# Variants of an antibody Fv against the HPr serine kinase N terminus

The target is the N terminus of bacterial HPr serine kinase: MNLKEICEVIGAKVVCGEKLLGTEIEFAFSSDLMSDVLTVQCDNLLLITGLTNLQAIRTAEMSDIPCVLFVRNKPITDEMIELAEESDIVVLQSTRSLFFVTGELYKVGLKPVY

The starting Fv, with its heavy chain (HC) and light chain (LC) each numbered sequentially, is: VH: QVQLQESGPGLVKPSETLSLTCTVSGFPVGKGDWHWVRQAPGKGLEWLGVIEYTEETHYNTPFTSRLTISVDTSKNQFSLKLSSVTAADTAVYYCARSYTKSFDHWGQGTLVTVSS VL: EIVLTQSPDFQSVTPKEKVTITCRASQSVHYSLHWYQQKPDQSPKLLIKHASFLHSGIPSRFSGSGSGTDFTLTINSLEAEDAATYYCQQGFVYPWTFGQGTKLEIK

Computed backbone of the complex, before any changes:
Amino acid sequence: MNLKEICEVIGAKVVCGEKLLGTEIEFAFSSDLMSDVLTVQCDNLLLITGLTNLQAIRTAEMSDIPCVLFVRNKPITDEMIELAEESDIVVLQSTRSLFFVTGELYKVGLKPVY
Amino acid sequence: QVQLQESGPGLVKPSETLSLTCTVSGFPVGKGDWHWVRQAPGKGLEWLGVIEYTEETHYNTPFTSRLTISVDTSKNQFSLKLSSVTAADTAVYYCARSYTKSFDHWGQGTLVTVSS
Amino acid sequence: EIVLTQSPDFQSVTPKEKVTITCRASQSVHYSLHWYQQKPDQSPKLLIKHASFLHSGIPSRFSGSGSGTDFTLTINSLEAEDAATYYCQQGFVYPWTFGQGTKLEIK
Repeated sequence: MNLKEICEVIGAKVVCGEKLLGTEIEFAFSSDLMSDVLTVQCDNLLLITGLTNLQAIRTAEMSDIPCVLFVRNKPITDEMIELAEESDIVVLQSTRSLFFVTGELYKVGLKPVY
Repeated sequence: QVQLQESGPGLVKPSETLSLTCTVSGFPVGKGDWHWVRQAPGKGLEWLGVIEYTEETHYNTPFTSRLTISVDTSKNQFSLKLSSVTAADTAVYYCARSYTKSFDHWGQGTLVTVSS
Repeated sequence: EIVLTQSPDFQSVTPKEKVTITCRASQSVHYSLHWYQQKPDQSPKLLIKHASFLHSGIPSRFSGSGSGTDFTLTINSLEAEDAATYYCQQGFVYPWTFGQGTKLEIK
């Protein structure tokens, strides 16, 4: 399932990286704890988080995560967008809770890391 | 460019074990979900079972006592063993990968005939 | 076990016509309903995933709709190469199941 299809499933907004929406995603990881995210070694990973700050984007960069989905409609800063674009990271935003987004994507078959 | 290729004997005697291997190229077998599907001559598709990337297996109800699906990461292969076969097991056997609950890649299929 | 019932079993159609095939599930499968095309002596080919998403490389004349128990595959302006058997498949719960198939022939 690519990122365009994921957006349609959950009603997410594309904040940046629109040219990369053809990227295929196989796994998802939902956490607000970036130290746990750094331990994950997984290709084609979607990070789902309520931690809406620059650290989340830097963590995605360090872990080669192609996409970060921020929940609860938290504001995304210009600095976050700039870093994400420099690193070819797609940023998505949802008004829904972490549990709703995670649950819907699990039902369509995105795999847990563990 | 994920590719799947079935291999194994085309003829199996009744009461013996049908054994097939699927060779996977272009994708690590340890990261995918791998299925066997069969089709009796002139009939529809029948799902047999899956081995998931966790190595957890699920088998269709009629086959739970006879079917084993396994993976060999060193050869990038997964396999099927179906014991105690009868003429009703004559079919084309497909290996397939699932991605987000659908079958996005299929092998070419191999005909297995169960006959004396 | 979820039974998928396709309709019709067989249809003979004229090129350029619109063709509709239905799949009814005995229980809700949400959107986890997928469509395949199979030509004689060939492997099945994924057409539509999750009821409505066109698989990569599939012509836009193919479309899918529905959710829950009632699903439709539509071929808009049928072409000669579309003569095949079509299957629906649910991936919602194990055991995964296929419909019985719908054979399309061209007049």

Every structure and every effect on binding described here is a computational prediction, not a measurement.

1. Carrying LC F53->H, the Fv is predicted to be a weaker binder than the starting design, which remains the current lead. In CDR-L2, the phenylalanine lies against E5, E8 and V9 on a target helix. With histidine there, the complex cannot be modelled with confidence, so we have no new contacts to compare. A smaller, more polar ring may be a poorer cover for the valine and the aliphatic stems of the two glutamates.

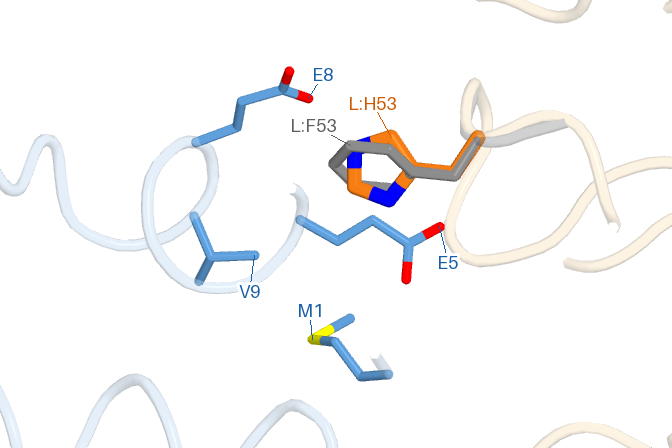
LC F53->H is laid onto the earlier design's pose, with the old side chain in gray, the new one in orange and target M1, E5, E8 and V9 in blue. Here and below, any dashes link polar atoms that lie close in one sampled model; the text counts only contacts that most of the models share.

2. In the LC K49->D candidate, the modelled interaction with the target is weakened, and the lysine stays. This framework residue, just ahead of CDR-L2, forms a salt bridge with target E5. The aspartate version has no reliable placement, but the chemistry suggests a reason: the swap removes the positive partner of E5 and brings a negative charge toward an already acidic helix.

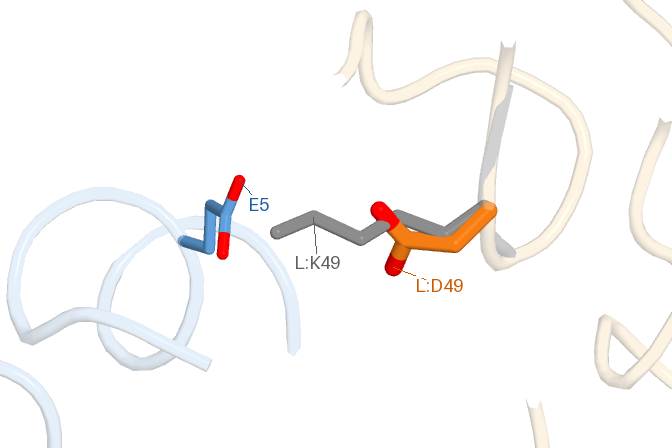
LC K49->D is superposed on the earlier design's pose beside target E5.

3. Next to the current lead, the LC F53->V candidate is expected to bind worse, so it is set aside. How it sits on the target is uncertain. Valine is hydrophobic, but probably too short to span target E5, E8 and V9 as phenylalanine does. Taken with the histidine result, this suggests that the site needs a side chain that is both broad and nonpolar.

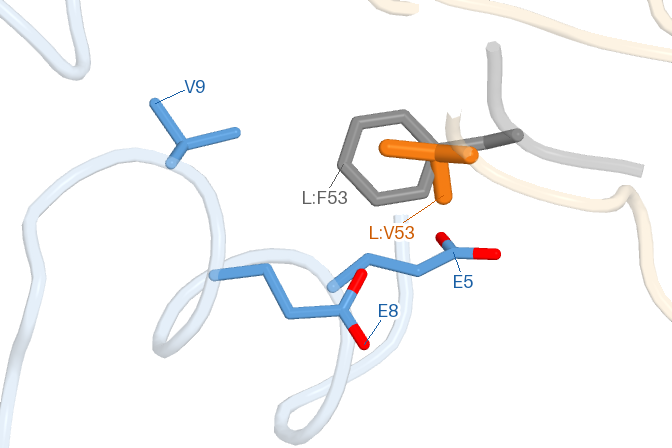
LC F53->V is shown with target E5, E8 and V9.

4. With LC Y31->L, the Fv is predicted to be a far stronger binder, and this candidate becomes the current lead. Neither the tyrosine nor the leucine at this CDR-L1 position holds a steady contact with the target in this comparison. What changes is next door, where LC H30 now rests against target K107. The smaller side chain may let the loop settle closer, though that contact alone hardly explains so large a gain.

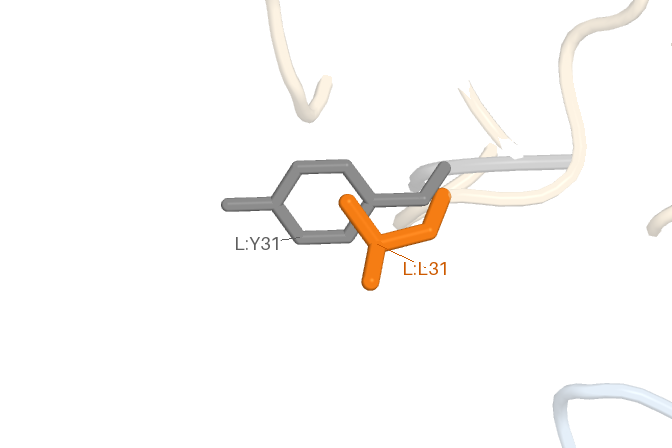
LC Y31->L is shown with no target residue near enough to be drawn.

5. In the LC S32->V candidate, the computed interaction is strengthened, and the swap joins LC L31 in the current lead. The serine, also in CDR-L1, only grazes target K107, while valine brushes both K107 and V108. In CDR-L2, LC H50 gains a hydrogen bond to the backbone of target V108. Since the valine's own contacts are so light, the benefit may be partly indirect, with its branched side chain helping to seat the histidine at the end of this target helix.

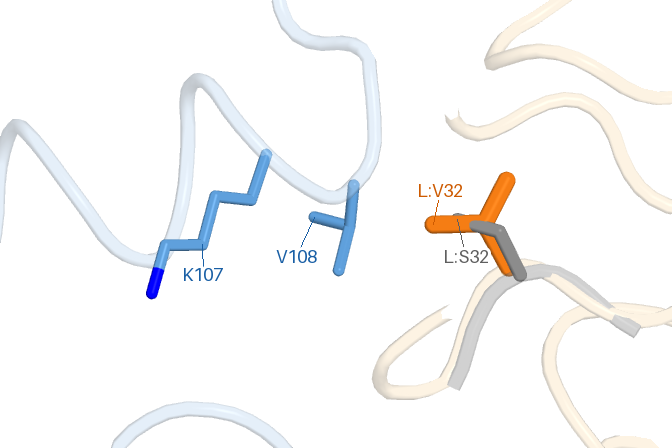
LC S32->V appears alongside target K107 and V108.

6. Compared with the current lead, the HC T100->V candidate is predicted to bind better, and it takes over with both LC swaps retained. In CDR-H3, the threonine packs against target M1. Valine keeps that contact and adds target G109, while neighbouring HC Y99 gives up its packing on M1. The swap trades a hydroxyl for a methyl with little change in shape, so the likely advantage is a better match to a largely nonpolar spot.

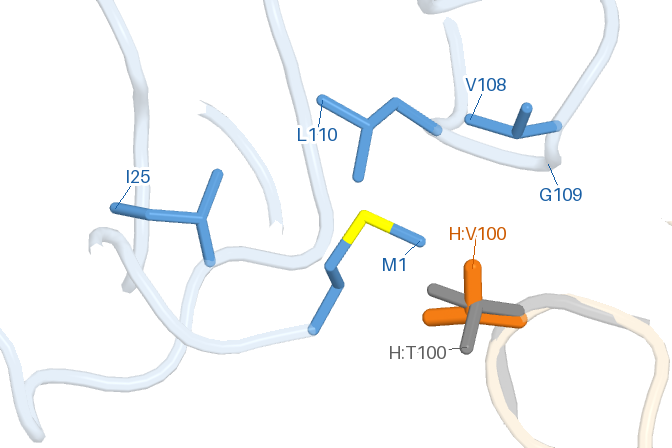
HC T100->V is shown among target M1, I25, V108, G109 and L110.

7. Carrying HC Y53->D, the Fv is expected to bind about as well as the current lead, which keeps its tyrosine. That CDR-H2 residue lies against target F27 and K111 and hydrogen bonds to the backbone of P112. Aspartate gives all this up and forms a salt bridge with K111. The charge pair appears to make up for what is lost, so two quite different chemistries can serve here.

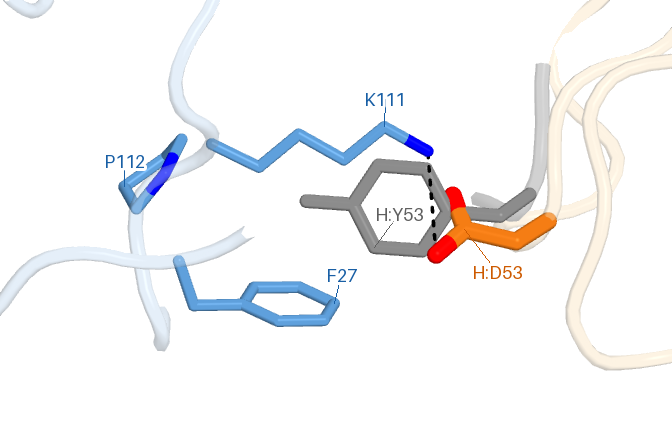
HC Y53->D is drawn with target F27, K111 and P112.

8. In the HC Y99->E candidate, the predicted interaction is greatly weakened, and the swap is dropped. This CDR-H3 tyrosine hydrogen bonds to target E24 and to the backbone of M1 and I25, and it packs against E24 and E26. Glutamate keeps none of that and puts its negative charge close to E26. HC V100 also loses target G109, although HC K101 picks up V108. Lost hydrogen bonds and charge repulsion probably both contribute.

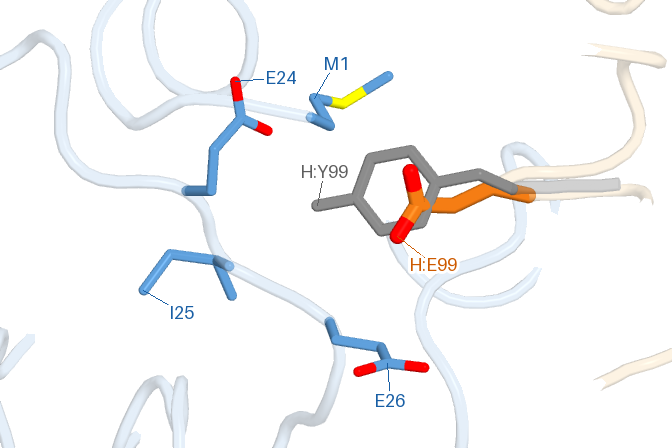
HC Y99->E is shown with target M1, E24, I25 and E26.

9. Next to the current lead, the HC Y99->D candidate is computed to bind far worse, and it too is dropped. The tyrosine's hydrogen bonds and packing disappear again, and this time the carboxylate ends up near target E24. HC K101 again gains contact with target V108, which is evidently no rescue. Shortening the acid seems only to move the repulsion from one glutamate of this target loop to the other.

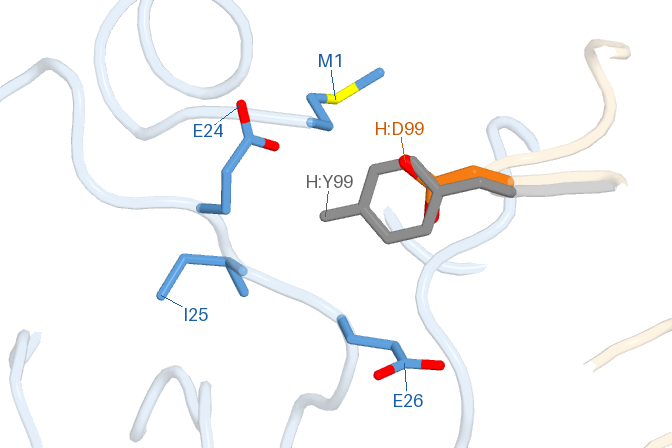
HC Y99->D is seen beside target M1, E24, I25 and E26.

10. With HC K31->S, predicted binding is essentially no different from that of the current lead, and the swap is not carried forward. Neither lysine nor serine at this CDR-H1 position makes a lasting contact with the target. That fits a side chain lying outside the interface, where losing length and charge matters little.

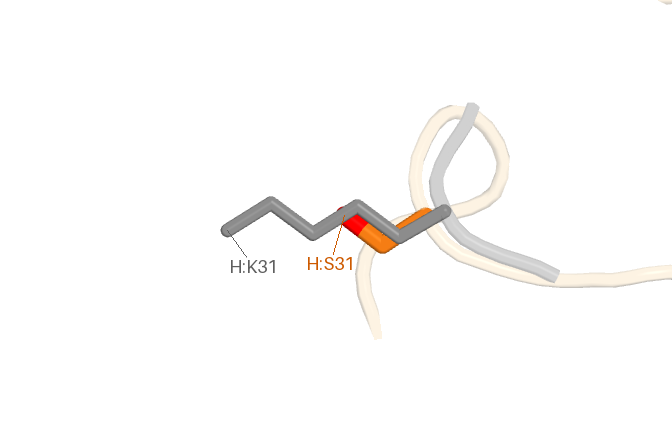
HC K31->S is shown without target residues, as none lies close enough to draw.

11. In the HC Y99->K candidate, the modelled interaction is weakened, so the tyrosine stays. Lysine packs against target E26 and forms a salt bridge with it, but it lacks the tyrosine's hydrogen bonds and comes close to the like charge of target K111. Packing suffers elsewhere too: HC Y53 loses target F27, and HC V100 loses M1 and G109. A positive charge fares less badly than a negative one by this acidic loop, yet the salt bridge apparently cannot replace the tyrosine's fit.

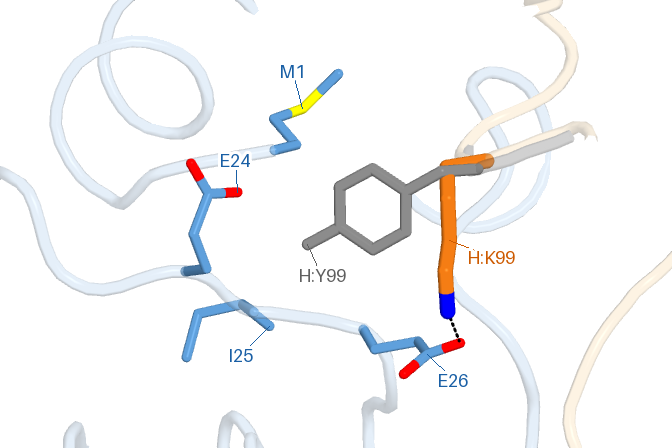
HC Y99->K is drawn with target M1, E24, I25 and E26.

12. Against the current lead, the HC K101->Y candidate is predicted to bind far worse and is not kept. The CDR-H3 lysine rests on target G109, just past the end of a helix. The tyrosine version yields no dependable model of the complex, so its contacts are unknown. A bulky, rigid ring may fit poorly where a flexible chain sat, or the positive charge may be missed.

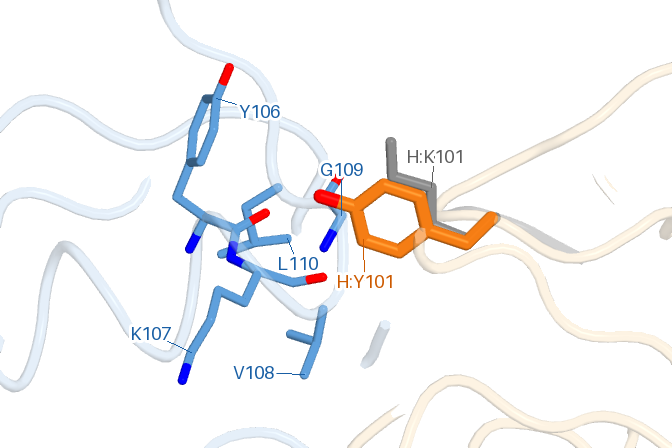
HC K101->Y is overlaid on the earlier design's pose with target Y106, K107, V108, G109 and L110.

13. Carrying LC H50->I, the Fv is expected to be a much weaker binder, and the current lead stands. Isoleucine packs against target M1 and V108, as the histidine does, but its side chain cannot make the hydrogen bond to the V108 backbone. Nearby, HC V100 loses target G109 and HC Y99 regains its packing on M1. With the packing partners at LC 50 unchanged, the missing hydrogen bond is the likeliest cause, perhaps compounded by the shift in CDR-H3 contacts.

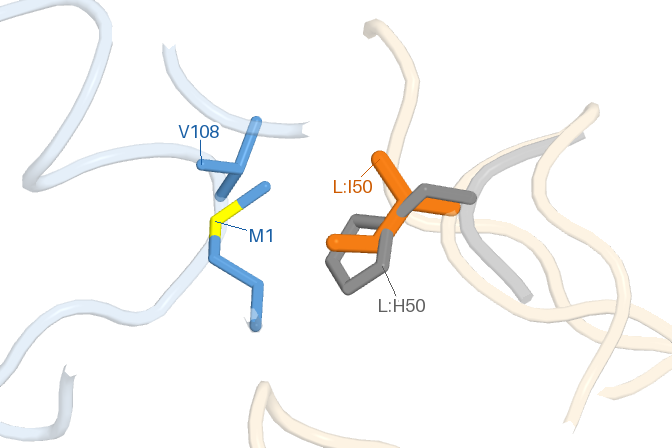
LC H50->I appears with target M1 and V108.

14. In the HC K101->M candidate, the computed interaction is sharply weakened, and the lysine is retained. Methionine keeps the contact with target G109 and adds V108, while HC V100 loses its hold on G109. These small changes do not explain so large a drop. Methionine is slim and flexible, so ring bulk cannot account for both results at this position. Both swaps remove the positive charge, which may matter even though the lysine shows no salt bridge to the target.

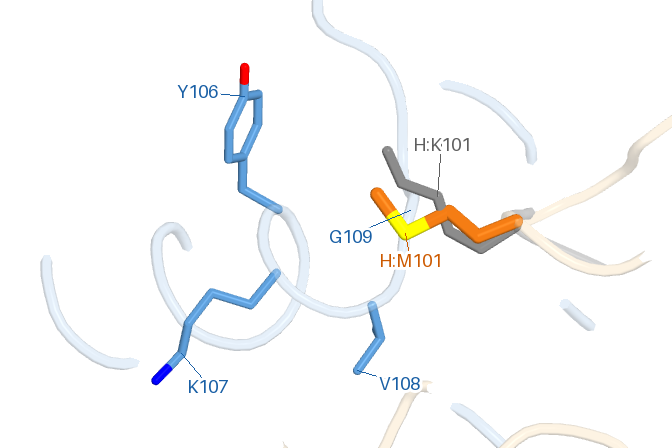
HC K101->M is shown beside target Y106, K107, V108 and G109.

15. Next to the current lead, the HC Y99->M candidate is predicted to bind worse and is set aside. Methionine still lies against target E26, but the packing on E24 and the hydrogen bonds to M1, E24 and I25 are gone. Losing the tyrosine's contacts thus seems costly even with a neutral replacement, and the steeper losses with glutamate and aspartate are consistent with repulsion on top of that.

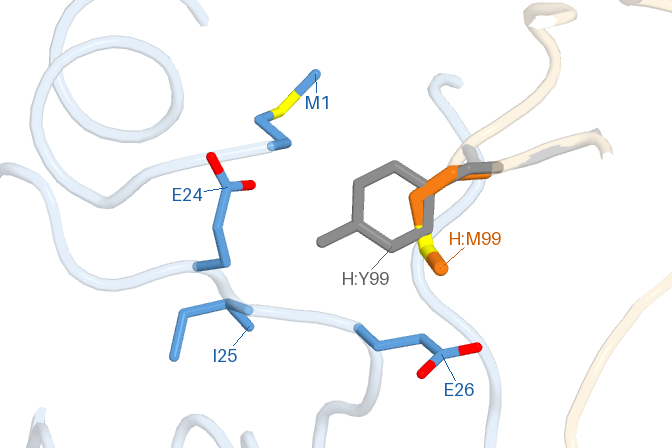
HC Y99->M is seen with target M1, E24, I25 and E26.

The best design of the series is candidate 6, which carries LC Y31->L, LC S32->V and HC T100->V and is predicted to bind far better than the start. Its sequence is: VH: QVQLQESGPGLVKPSETLSLTCTVSGFPVGKGDWHWVRQAPGKGLEWLGVIEYTEETHYNTPFTSRLTISVDTSKNQFSLKLSSVTAADTAVYYCARSYVKSFDHWGQGTLVTVSS VL: EIVLTQSPDFQSVTPKEKVTITCRASQSVHLVLHWYQQKPDQSPKLLIKHASFLHSGIPSRFSGSGSGTDFTLTINSLEAEDAATYYCQQGFVYPWTFGQGTKLEIK

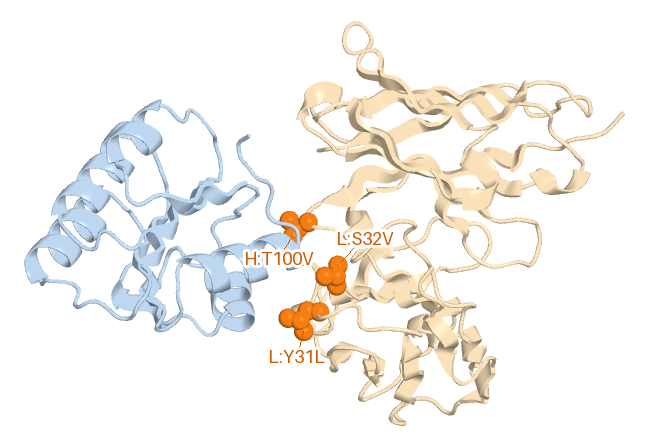
The whole final complex is shown with the target in pale blue, the Fv in pale orange and the side chains that differ from the start as orange spheres.

This interface is modelled with confidence, and on the heavy chain the predictions favor a CDR-H3 with tyrosine, valine and lysine in a row. HC Y99 hydrogen bonds to the target's N terminus and its E24 to E26 loop, and it outranks every replacement tried. HC V100 offers a small nonpolar surface to target M1 and G109, and HC K101 also rests on G109, though why lysine is preferred is unclear. Target K111 pairs with HC D33, which was never varied, and accepts either a packing tyrosine or a salt-bridging aspartate at HC 53.

On the light chain, the predictions favor a positive charge at LC 49 opposite target E5, a broad nonpolar ring at LC 53 over E5, E8 and V9, and a residue at LC 50 that both packs and hydrogen bonds to the V108 backbone. In CDR-L1 they favor aliphatic side chains at LC 31 and 32, perhaps partly for how these position their neighbours. In the final model LC L31 does reach target V9, while LC H30 and LC F92 lie against target K107.

The changes to avoid, by the same predictions, are acids facing the target's glutamates at HC 99 or LC 49, a smaller or more polar residue at LC 53, and hydrophobic substitutes that give up the hydrogen bonds of HC Y99 and LC H50 or the charge of HC K101.